# Editing a minibinder against a cyanobacterial EcsC family protein

Target, an EcsC family protein from Cyanophyceae (possibly a single domain): MVSSSVPSDLEQAANGLLDWIVNAGINGLGVLAPAEKVAEDHRRSCKTIEDATNSVIAWNAAYAAGTGFVTGLGGLATLPIALPASLAASYALAANTIAVIACLRGYDIHSEQVKTMILLSLIGGGAEEILKGAGITVGNKVCLNVIKQVPGKVLIEINKKVGFRLITKAGEKGVINLTKMVPIAGGFVSGGFDCLFINTCGHTAKKVFPS

Starting binder, 76 residues: DDDFFDPFFDDWSDEFDEYVKSLIARYKSAVAGGEDLLASGLPSPAEAAEIRLYINFLRWLIRVYERQRARRAARQ

Predicted complex (target, then binder):
């Protein structure tokens, strides 16, 4: 008897990566605080929700750039794939940034629609193609309003495609990062995050989780 | 975004298969560069550990994509 279909290594890795990213971003991991706690801290420090939103983007971008965040993250051994620590840290911090902004703007970050929107915000370009492939008509931009009406069964399909996209994107970034290390004399940049990636994800979150 | 393909669950067309071949080639080239750097002895122990993580990750991706390409070829 031919064994029933077992998810491929890629499918298993994609699902595991999604679960890890969402858990790390929303619930925190090591020095990365839970998104609701980060939101409360910034809300208490700022006069308006808008100021708090901009504050979390600035602080998380700076945190990524200069704090040794990667070494303090911990729990990287729980990843279902051997993703390099710097790439895992980028995904976790970006997802946390997006989740915090959603939380500040009053969205339930534990709902499946919001979780899918967090994941779609991470991939940036290509989100529209994934939505179209799932049968969702998209106007000129992706936002939570597009996904709020999507049935849970379709969300599972979308999440699967996002997971594959995140793995491929990590592979491309891995090539770039490894190639940049080759000419370096005197050291590898420890804790170096793509501050641009965090800023981009934060500003995307402002668009996709409207006030 | 502009040139990104959906890597799975859509039609694994001949065009997509050629894209996957190009990914594998790029990953193999990057792995070879990383191995040469490790062999040079220039990286510190911490840098070498990080380079090995990138090499291991890209090798895993190569294996996964080569397996999927082989499954596709066997069905044709």
């Amino acid at each position: 008897m031919v064994s029933s279909s077992v998810p491929s290594d890629l499918e298993q890795a994609a699902n595991g990566l999604l679960d890890w990213i969402v858990n790390a971003g929303i619930n925190g991991l090591g020095v990365l605080a839970p998104a609701e706690k980060v939101a409360e801290d910034h809300r208490r420090s700022c006069k308006t929700i808008e100021d708090a939103t901009n504050s979390v983007i600035a602080w998380n971008a700076a945190y990524a750039a200069g704090t040794g965040f990667v070494t303090g993250l911990g729990g990287l051994a729980t990843l279902p794939i051997a993703l390099p620590a710097s790439l895992a840290a980028s995904y976790a911090l970006a997802a946390n940034t997006i989740a915090v902004i959603a939380c500040l703007r009053g969205y339930d970050i534990h709902s499946e629609q919001v979780k899918t929107m967090i994941l779609l915000s991470l991939i940036g370009g290509g989100a529209e193609e994934i939505l179209k492939g799932a049968g969702i008509t998209v106007g000129n931009k992706v936002c939570l309003n597009v996904i709020k009406q999507v049935p849970g069964k379709v969300l599972i399909e979308i999440n699967k495609k996002v997971g594959f996209r995140l793995i491929t994107k990590a592979g491309e970034k891995g090539v770039i990062n490894l190639t940049k290390m080759v000419p370096i004399a005197g050291g590898f940049v420890s804790g170096g995050f793509d501050c641009l990636f965090i800023n981009t994800c934060g500003h995307t979150a402002k668009k996709v989780f409207p006030s | 975004d502009d040139d990104f393909f959906d890597p799975f669950f859509d039609d694994w067309s001949d065009e997509f298969d050629e894209y996957v071949k190009s990914l594998i080639a790029r990953y193999k080239s990057a792995v070879a560069g990383g191995e040469d750097l490790l062999a040079s002895g220039l990286p510190s122990p911490a840098e070498a550990a990080e380079i090995r993580l990138y090499i291991n990750f890209l090798r895993w991706l190569i294996r996964v994509y080569e397996r999927q390409r082989a499954r596709r070829a066997a069905r044709q």

The site is largely nonpolar. It brings together the target's Leu10 region, its Ala82 to Leu87 stretch and its Lys161 to Phe188 stretch, with polar partners such as Asp9, Ser86 and Asn177. The binder has three helices.

All structures and binding effects here are computed, and would need experiments to confirm them. Each trial edits the parent sequence, the best design up to that point. Residues belong to the binder unless marked as the target's.

1. What comes of valine in place of Phe9, a helix 1 residue with no steady target contact? The modelled interaction is essentially unchanged, and the parent sequence stays. Val9 rests against target Lys161, while Glu47 loses its hydrogen bond to the backbone of target Gly187. The gain and loss may cancel.

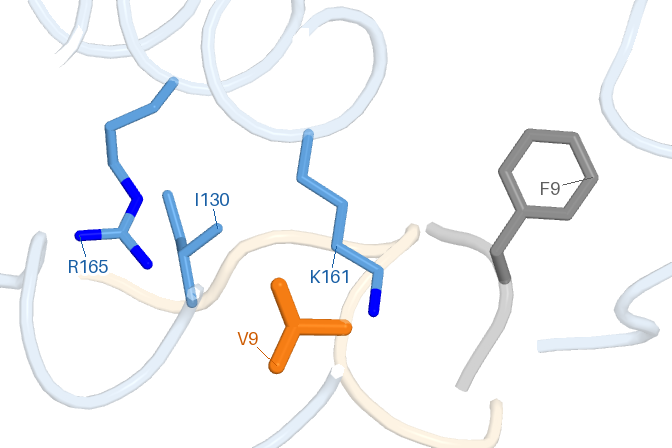
Valine (orange) in place of Phe9 (gray, overlaid on the new pose), with target Ile130, Lys161 and Arg165 (blue). Each close-up shows one of several predicted models, with close polar atoms joined by dashes; a bond that most other predictions lack is treated as absent in the text.

2. What about alanine in place of both Asp6 and Tyr54? Asp6, in helix 1, touches target Lys161. Tyr54, in helix 3, nestles among target Pro84, Leu87, Leu178 and Met181 and hydrogen-bonds to target Ser86 and Asn177. The modelled interaction gets weaker, and the pair is dropped. No reliable pose emerges. Losing tyrosine's ring and hydroxyl is the likelier cause, though the edits are not separated.

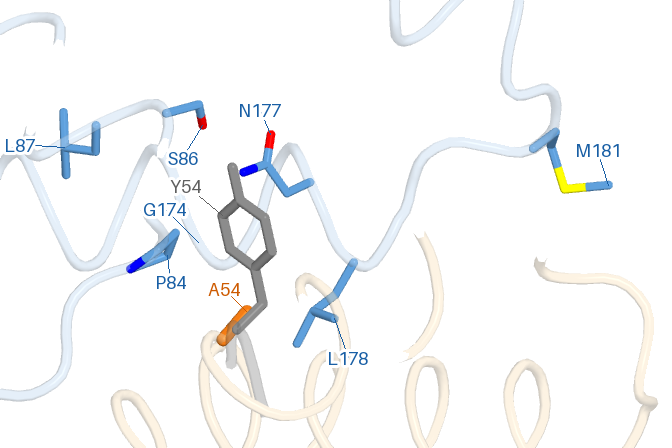
Alanine in place of Tyr54, with target Pro84, Ser86, Asn177 and Leu178.

3. How does leucine fare in place of Val64, which meets target Leu10 from helix 3? It is predicted to boost binding and joins the parent sequence. Leu64 reaches both target Asp9 and Leu10. Tyr65 also picks up target Leu10 and Trp60 target Ala82, although Glu47 loses its bond to target Gly187. The longer nonpolar side chain probably fills this patch better.

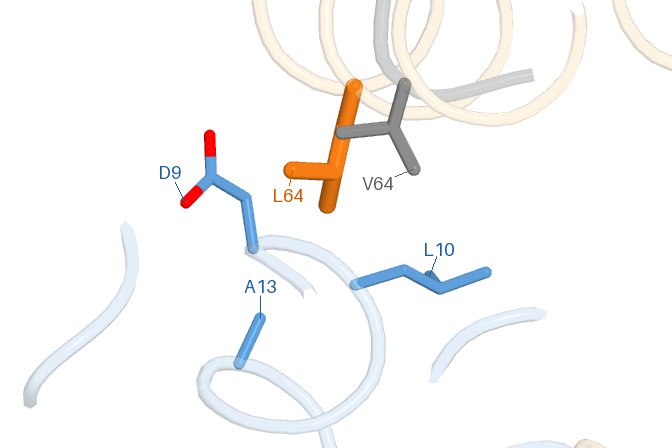
Leucine in place of Val64, with target Asp9, Leu10 and Ala13.

4. What follows from glutamine in place of Asp6 and alanine in place of Leu53, in helix 3? The old residues now only graze target Lys161 and Pro84, respectively. The modelled interaction gets stronger, and both edits are kept. Gln6 has no steady partner, and Ala53 still grazes target Pro84. Elsewhere, Glu50 gains a hydrogen bond to target Ser86 and Arg71 a salt bridge to target Asp9, while Trp60 leaves target Ala82. The benefit may be indirect, and neither edit can claim it alone.

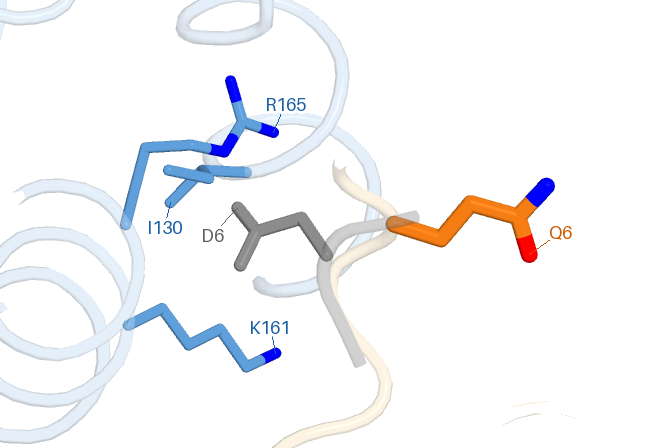
Glutamine in place of Asp6, with target Ile130, Lys161 and Arg165.

5. What happens with methionine in place of Phe9 and arginine in place of Asn56? Phe9 by now lies against target Leu10 and Phe164, while Asn56, in helix 3, has no lasting target contact. The pair is predicted to diminish binding and is set aside. Met9 touches target Lys161 instead, and Arg56 finds no partner. Lost aromatic packing may be responsible, but the added charge could also matter.

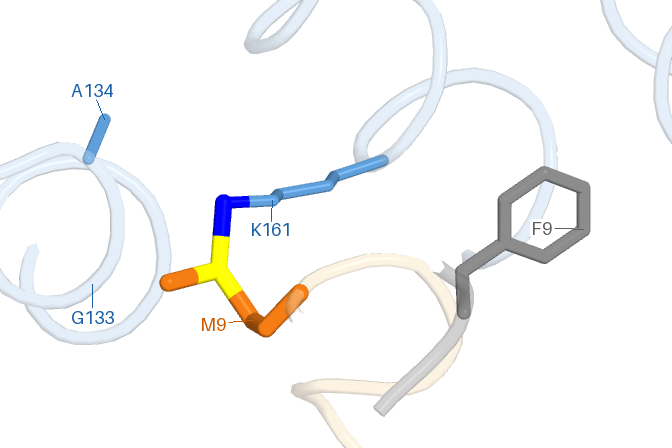
Methionine in place of Phe9, old binder overlaid, with target Gly133, Ala134 and Lys161.

6. What do isoleucine in place of Gly33 and histidine in place of Gln68 do? Gly33, in helix 2, lacks a steady partner; Gln68, in helix 3, brushes target Ser8, Asp9 and Leu10. The modelled interaction gets weaker, so neither is kept. Ile33 meets target Thr179, His68 target Val6, and Leu58 target Gly171. These added contacts do not explain the decline.

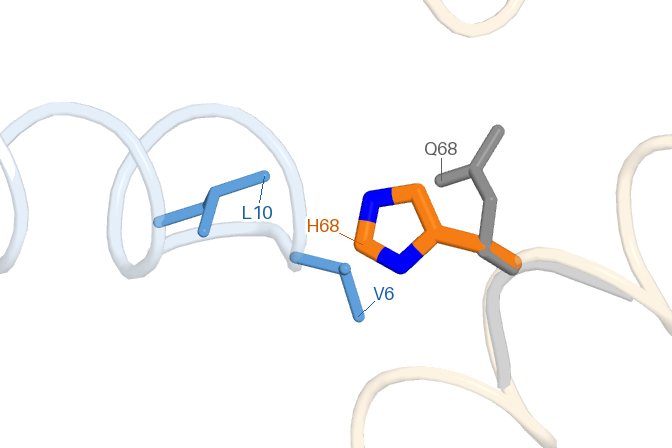
Histidine in place of Gln68, old binder overlaid, with target Val6 and Leu10.

7. How does the binder respond to valine in place of Phe9 and, in helix 3, serine in place of Glu47, glutamate in place of Leu58 and asparagine in place of Leu61? Phe9 contacts target Leu10 and Phe164, Glu47 target Phe188, and Leu58 target Val175; Leu61 skims target Ile167 and Gly171. The modelled interaction gets far weaker, and the set is discarded. The binder cannot be placed with confidence. Plausibly, the polar replacements for leucine are costly to bury against a nonpolar surface.

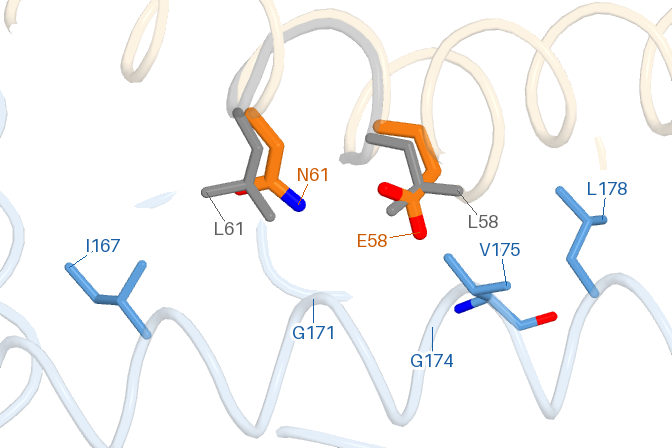
Glutamate in place of Leu58 and asparagine in place of Leu61, overlaid on the earlier pose, with target Ile167, Gly171 and Val175.

8. What about leucine in place of Val20, a helix 2 residue without a steady target contact? This edit is predicted to diminish binding, and the parent sequence stands. Leu20 grazes target Phe164, while Phe8, Leu58 and Trp60 gain contacts with target Lys160, Gly171 and Ala82, respectively. The contacts offer no clear reason for the loss.

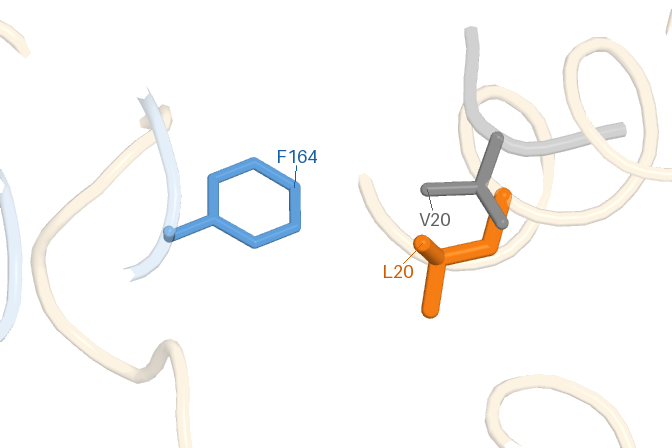
Leucine in place of Val20, with target Phe164.

9. What results from leucine in place of Glu50 and tyrosine in place of Asp2, Gln68 and Arg71? Asp2, in the opening loop, forms a salt bridge with target Lys169, as does Arg71 with target Asp9. Glu50 bonds to target Ser86 and touches target Met181, and Gln68 brushes target Ser8 to Leu10. The modelled interaction gets weaker, and the edits are dropped. Tyr2 meets target Glu172, Leu50 keeps target Met181, and Tyr68 and Tyr71 gather around target Val6. This packing apparently fails to repay the lost polar bonds.

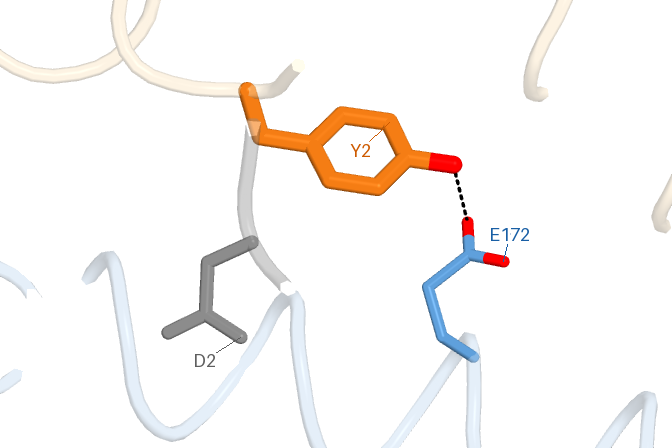
Tyrosine in place of Asp2, old binder overlaid, with target Glu172.

10. What of tyrosine in place of Leu23, glutamate in place of Leu64, and proline in place of Arg67 and Arg71? Leu23, in helix 2, skims target Glu172, Leu64 covers target Asp9 and Leu10, and both arginines pair with target Asp9. The combination is predicted to diminish binding sharply and is rejected. With no dependable pose, the reasons are inferred: prolines can break helix 3, both salt bridges are forfeited, and glutamate may repel target Asp9.

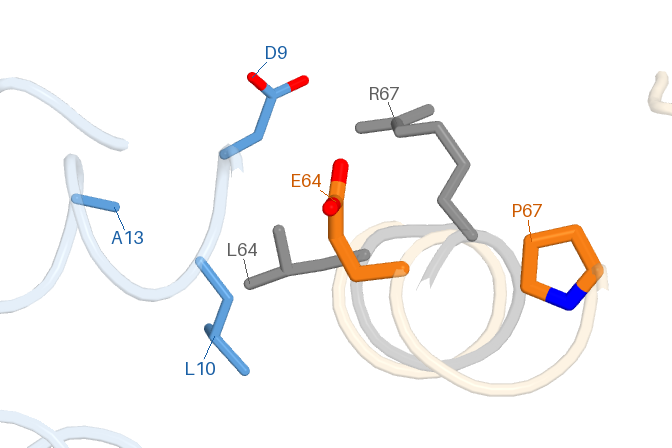
Glutamate in place of Leu64 and proline in place of Arg67, with target Asp9, Leu10 and Ala13.

11. What is the effect of isoleucine in place of Val31, tryptophan in place of Ile51 and Phe57, and serine in place of Leu64? Val31 (helix 2) and Ile51 (helix 3) lightly touch target Leu178. Phe57 sits between the target's Ala82 to Pro84 loop and its Ala170 and Gly171, while Leu64 covers target Asp9 and Leu10. The modelled interaction gets much weaker, and nothing is kept. The pose is uncertain. The tryptophans may be too bulky, and serine probably gives up leucine's packing.

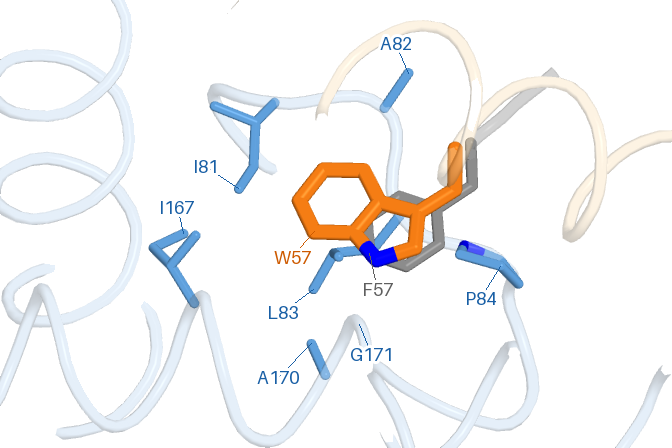
Tryptophan in place of Phe57, with target Ala82, Leu83, Pro84, Ala170 and Gly171.

12. How do methionine in place of Phe5 and lysine in place of Arg67 fare? Phe5, in helix 1, leans on target Arg165, and Arg67 pairs with target Asp9. They are predicted to diminish binding greatly and are dropped. Met5 only grazes target Arg165. Lys67 keeps its salt bridge, but Arg71 loses its own to target Asp9. Both losses may contribute, although they seem modest for so large a fall.

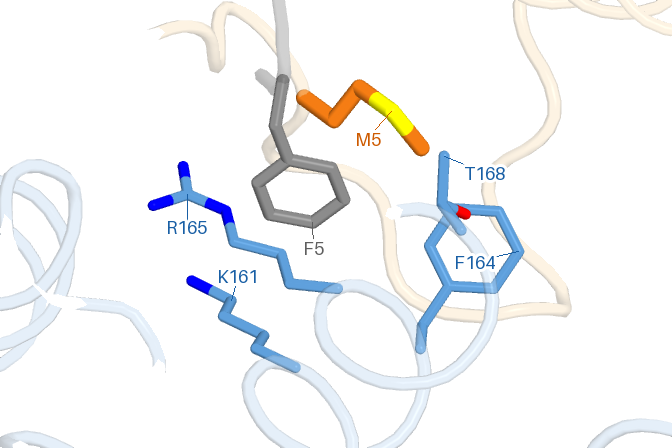
Methionine in place of Phe5, with target Lys161, Phe164, Arg165 and Thr168.

13. What comes of proline in place of Asp11, leucine in place of Val20, glutamate in place of Ala46 and histidine in place of Gln68? Loop residue Asp11 and Val20 lack steady partners. Ala46, in helix 3, skims target Phe188, and Gln68 brushes target Ser8 to Leu10. The modelled interaction gets stronger, and all four enter the parent sequence. Pro11 rests on target Phe164, Leu20 grazes target Leu10, and Glu46 has no steady contact. His68 hydrogen-bonds to target Ser8 and, like Phe16, settles against target Leu10, while Arg71 loses its salt bridge. Broader nonpolar packing may explain the gain. Leu20 and His68 both appeared in losing trials, so their value may depend on their companions.

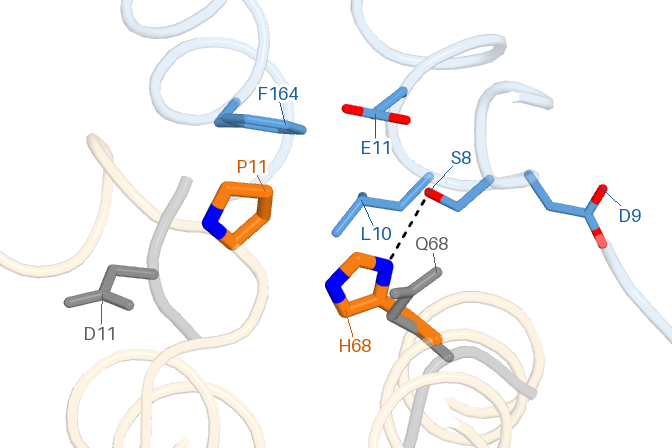
Histidine in place of Gln68 and proline in place of Asp11, with target Ser8, Leu10 and Phe164.

14. What happens with serine in place of Asp2, Leu20 and Phe57, and valine in place of Leu61? Asp2 now has no steady partner, Leu20 grazes target Leu10, and Leu61 skims target Ile167 and Gly171. Phe57 fills its niche around target Pro84 and Ala170. The modelled interaction gets far weaker, leaving the parent sequence unchanged. No trustworthy pose results. Emptying that niche is a likely cause, though the other edits may share the blame.

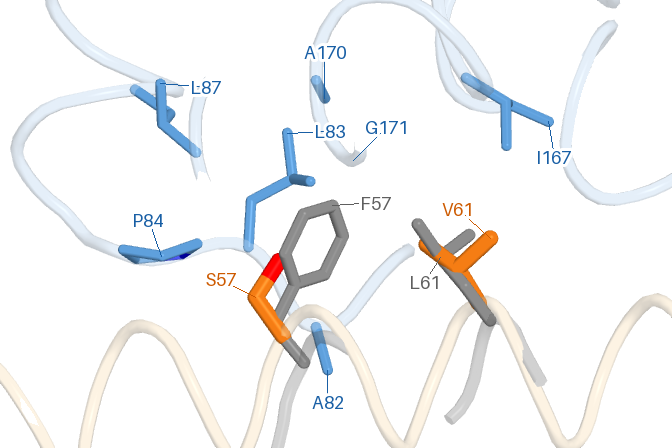
Serine in place of Phe57 and valine in place of Leu61, with target Leu83, Pro84, Ile167 and Ala170.

15. What does aspartate do in place of Tyr54, which lies among target Pro84, Leu87, Leu178 and Met181 and bonds to target Ser86 and Asn177? It is predicted to diminish binding and is not kept. Asp54 touches only target Leu178, and both hydrogen bonds vanish. A short, charged side chain seems unable to fill this pocket or reach its polar groups.

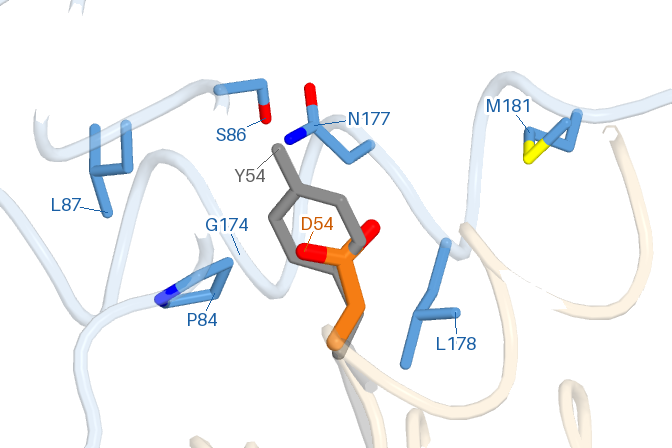
Aspartate in place of Tyr54, with target Pro84, Ser86, Asn177 and Leu178.

The best design comes from trial 13: DDDFFQPFFDPWSDEFDEYLKSLIARYKSAVAGGEDLLASGLPSPEEAAEIRAYINFLRWLIRLYERHRARRAARQ

It carries Gln6, Pro11, Leu20, Glu46, Ala53, Leu64 and His68. Its modelled interaction is far stronger than the starting binder's, and its interface is predicted with confidence.

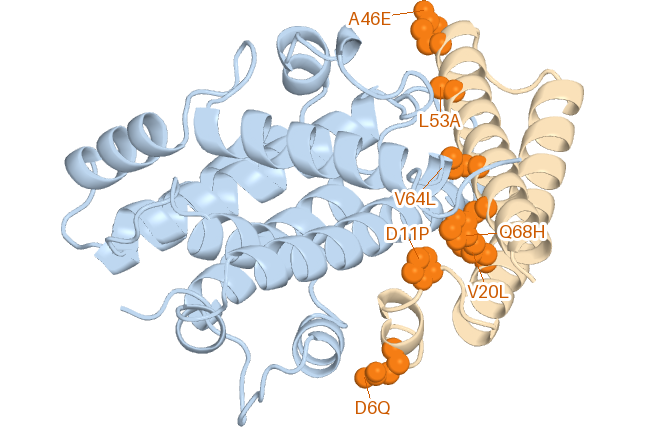
The final complex, with the target pale blue, the binder pale orange and the changed side chains as orange spheres.

## What this target wants

The predictions favor an interface carried by helix 3, with two aromatic anchors. Tyrosine at 54 supplies both packing and hydrogen bonds to target Ser86 and Asn177, and phenylalanine at 57 fits beside target Pro84. Nonpolar Ile51, Leu58 and Trp60 flank them, and leucine outperforms valine at 64, next to target Leu10.

Around this core, the favored design pairs Glu50 with target Ser86, Arg67 with target Asp9, His68 with target Ser8, and Arg71 with the nearby target backbone. Phe5, Phe9 and Pro11 lay rings along the target's Lys161 to Arg165 stretch.

The predictions disfavor a short side chain at 54. Combined edits also suggest avoiding a much larger or smaller residue at 57, polar residues at 58, 61 or 64, prolines within helix 3, and replacement of Phe5 or the arginines at 67 and 71, though none of these effects is isolated.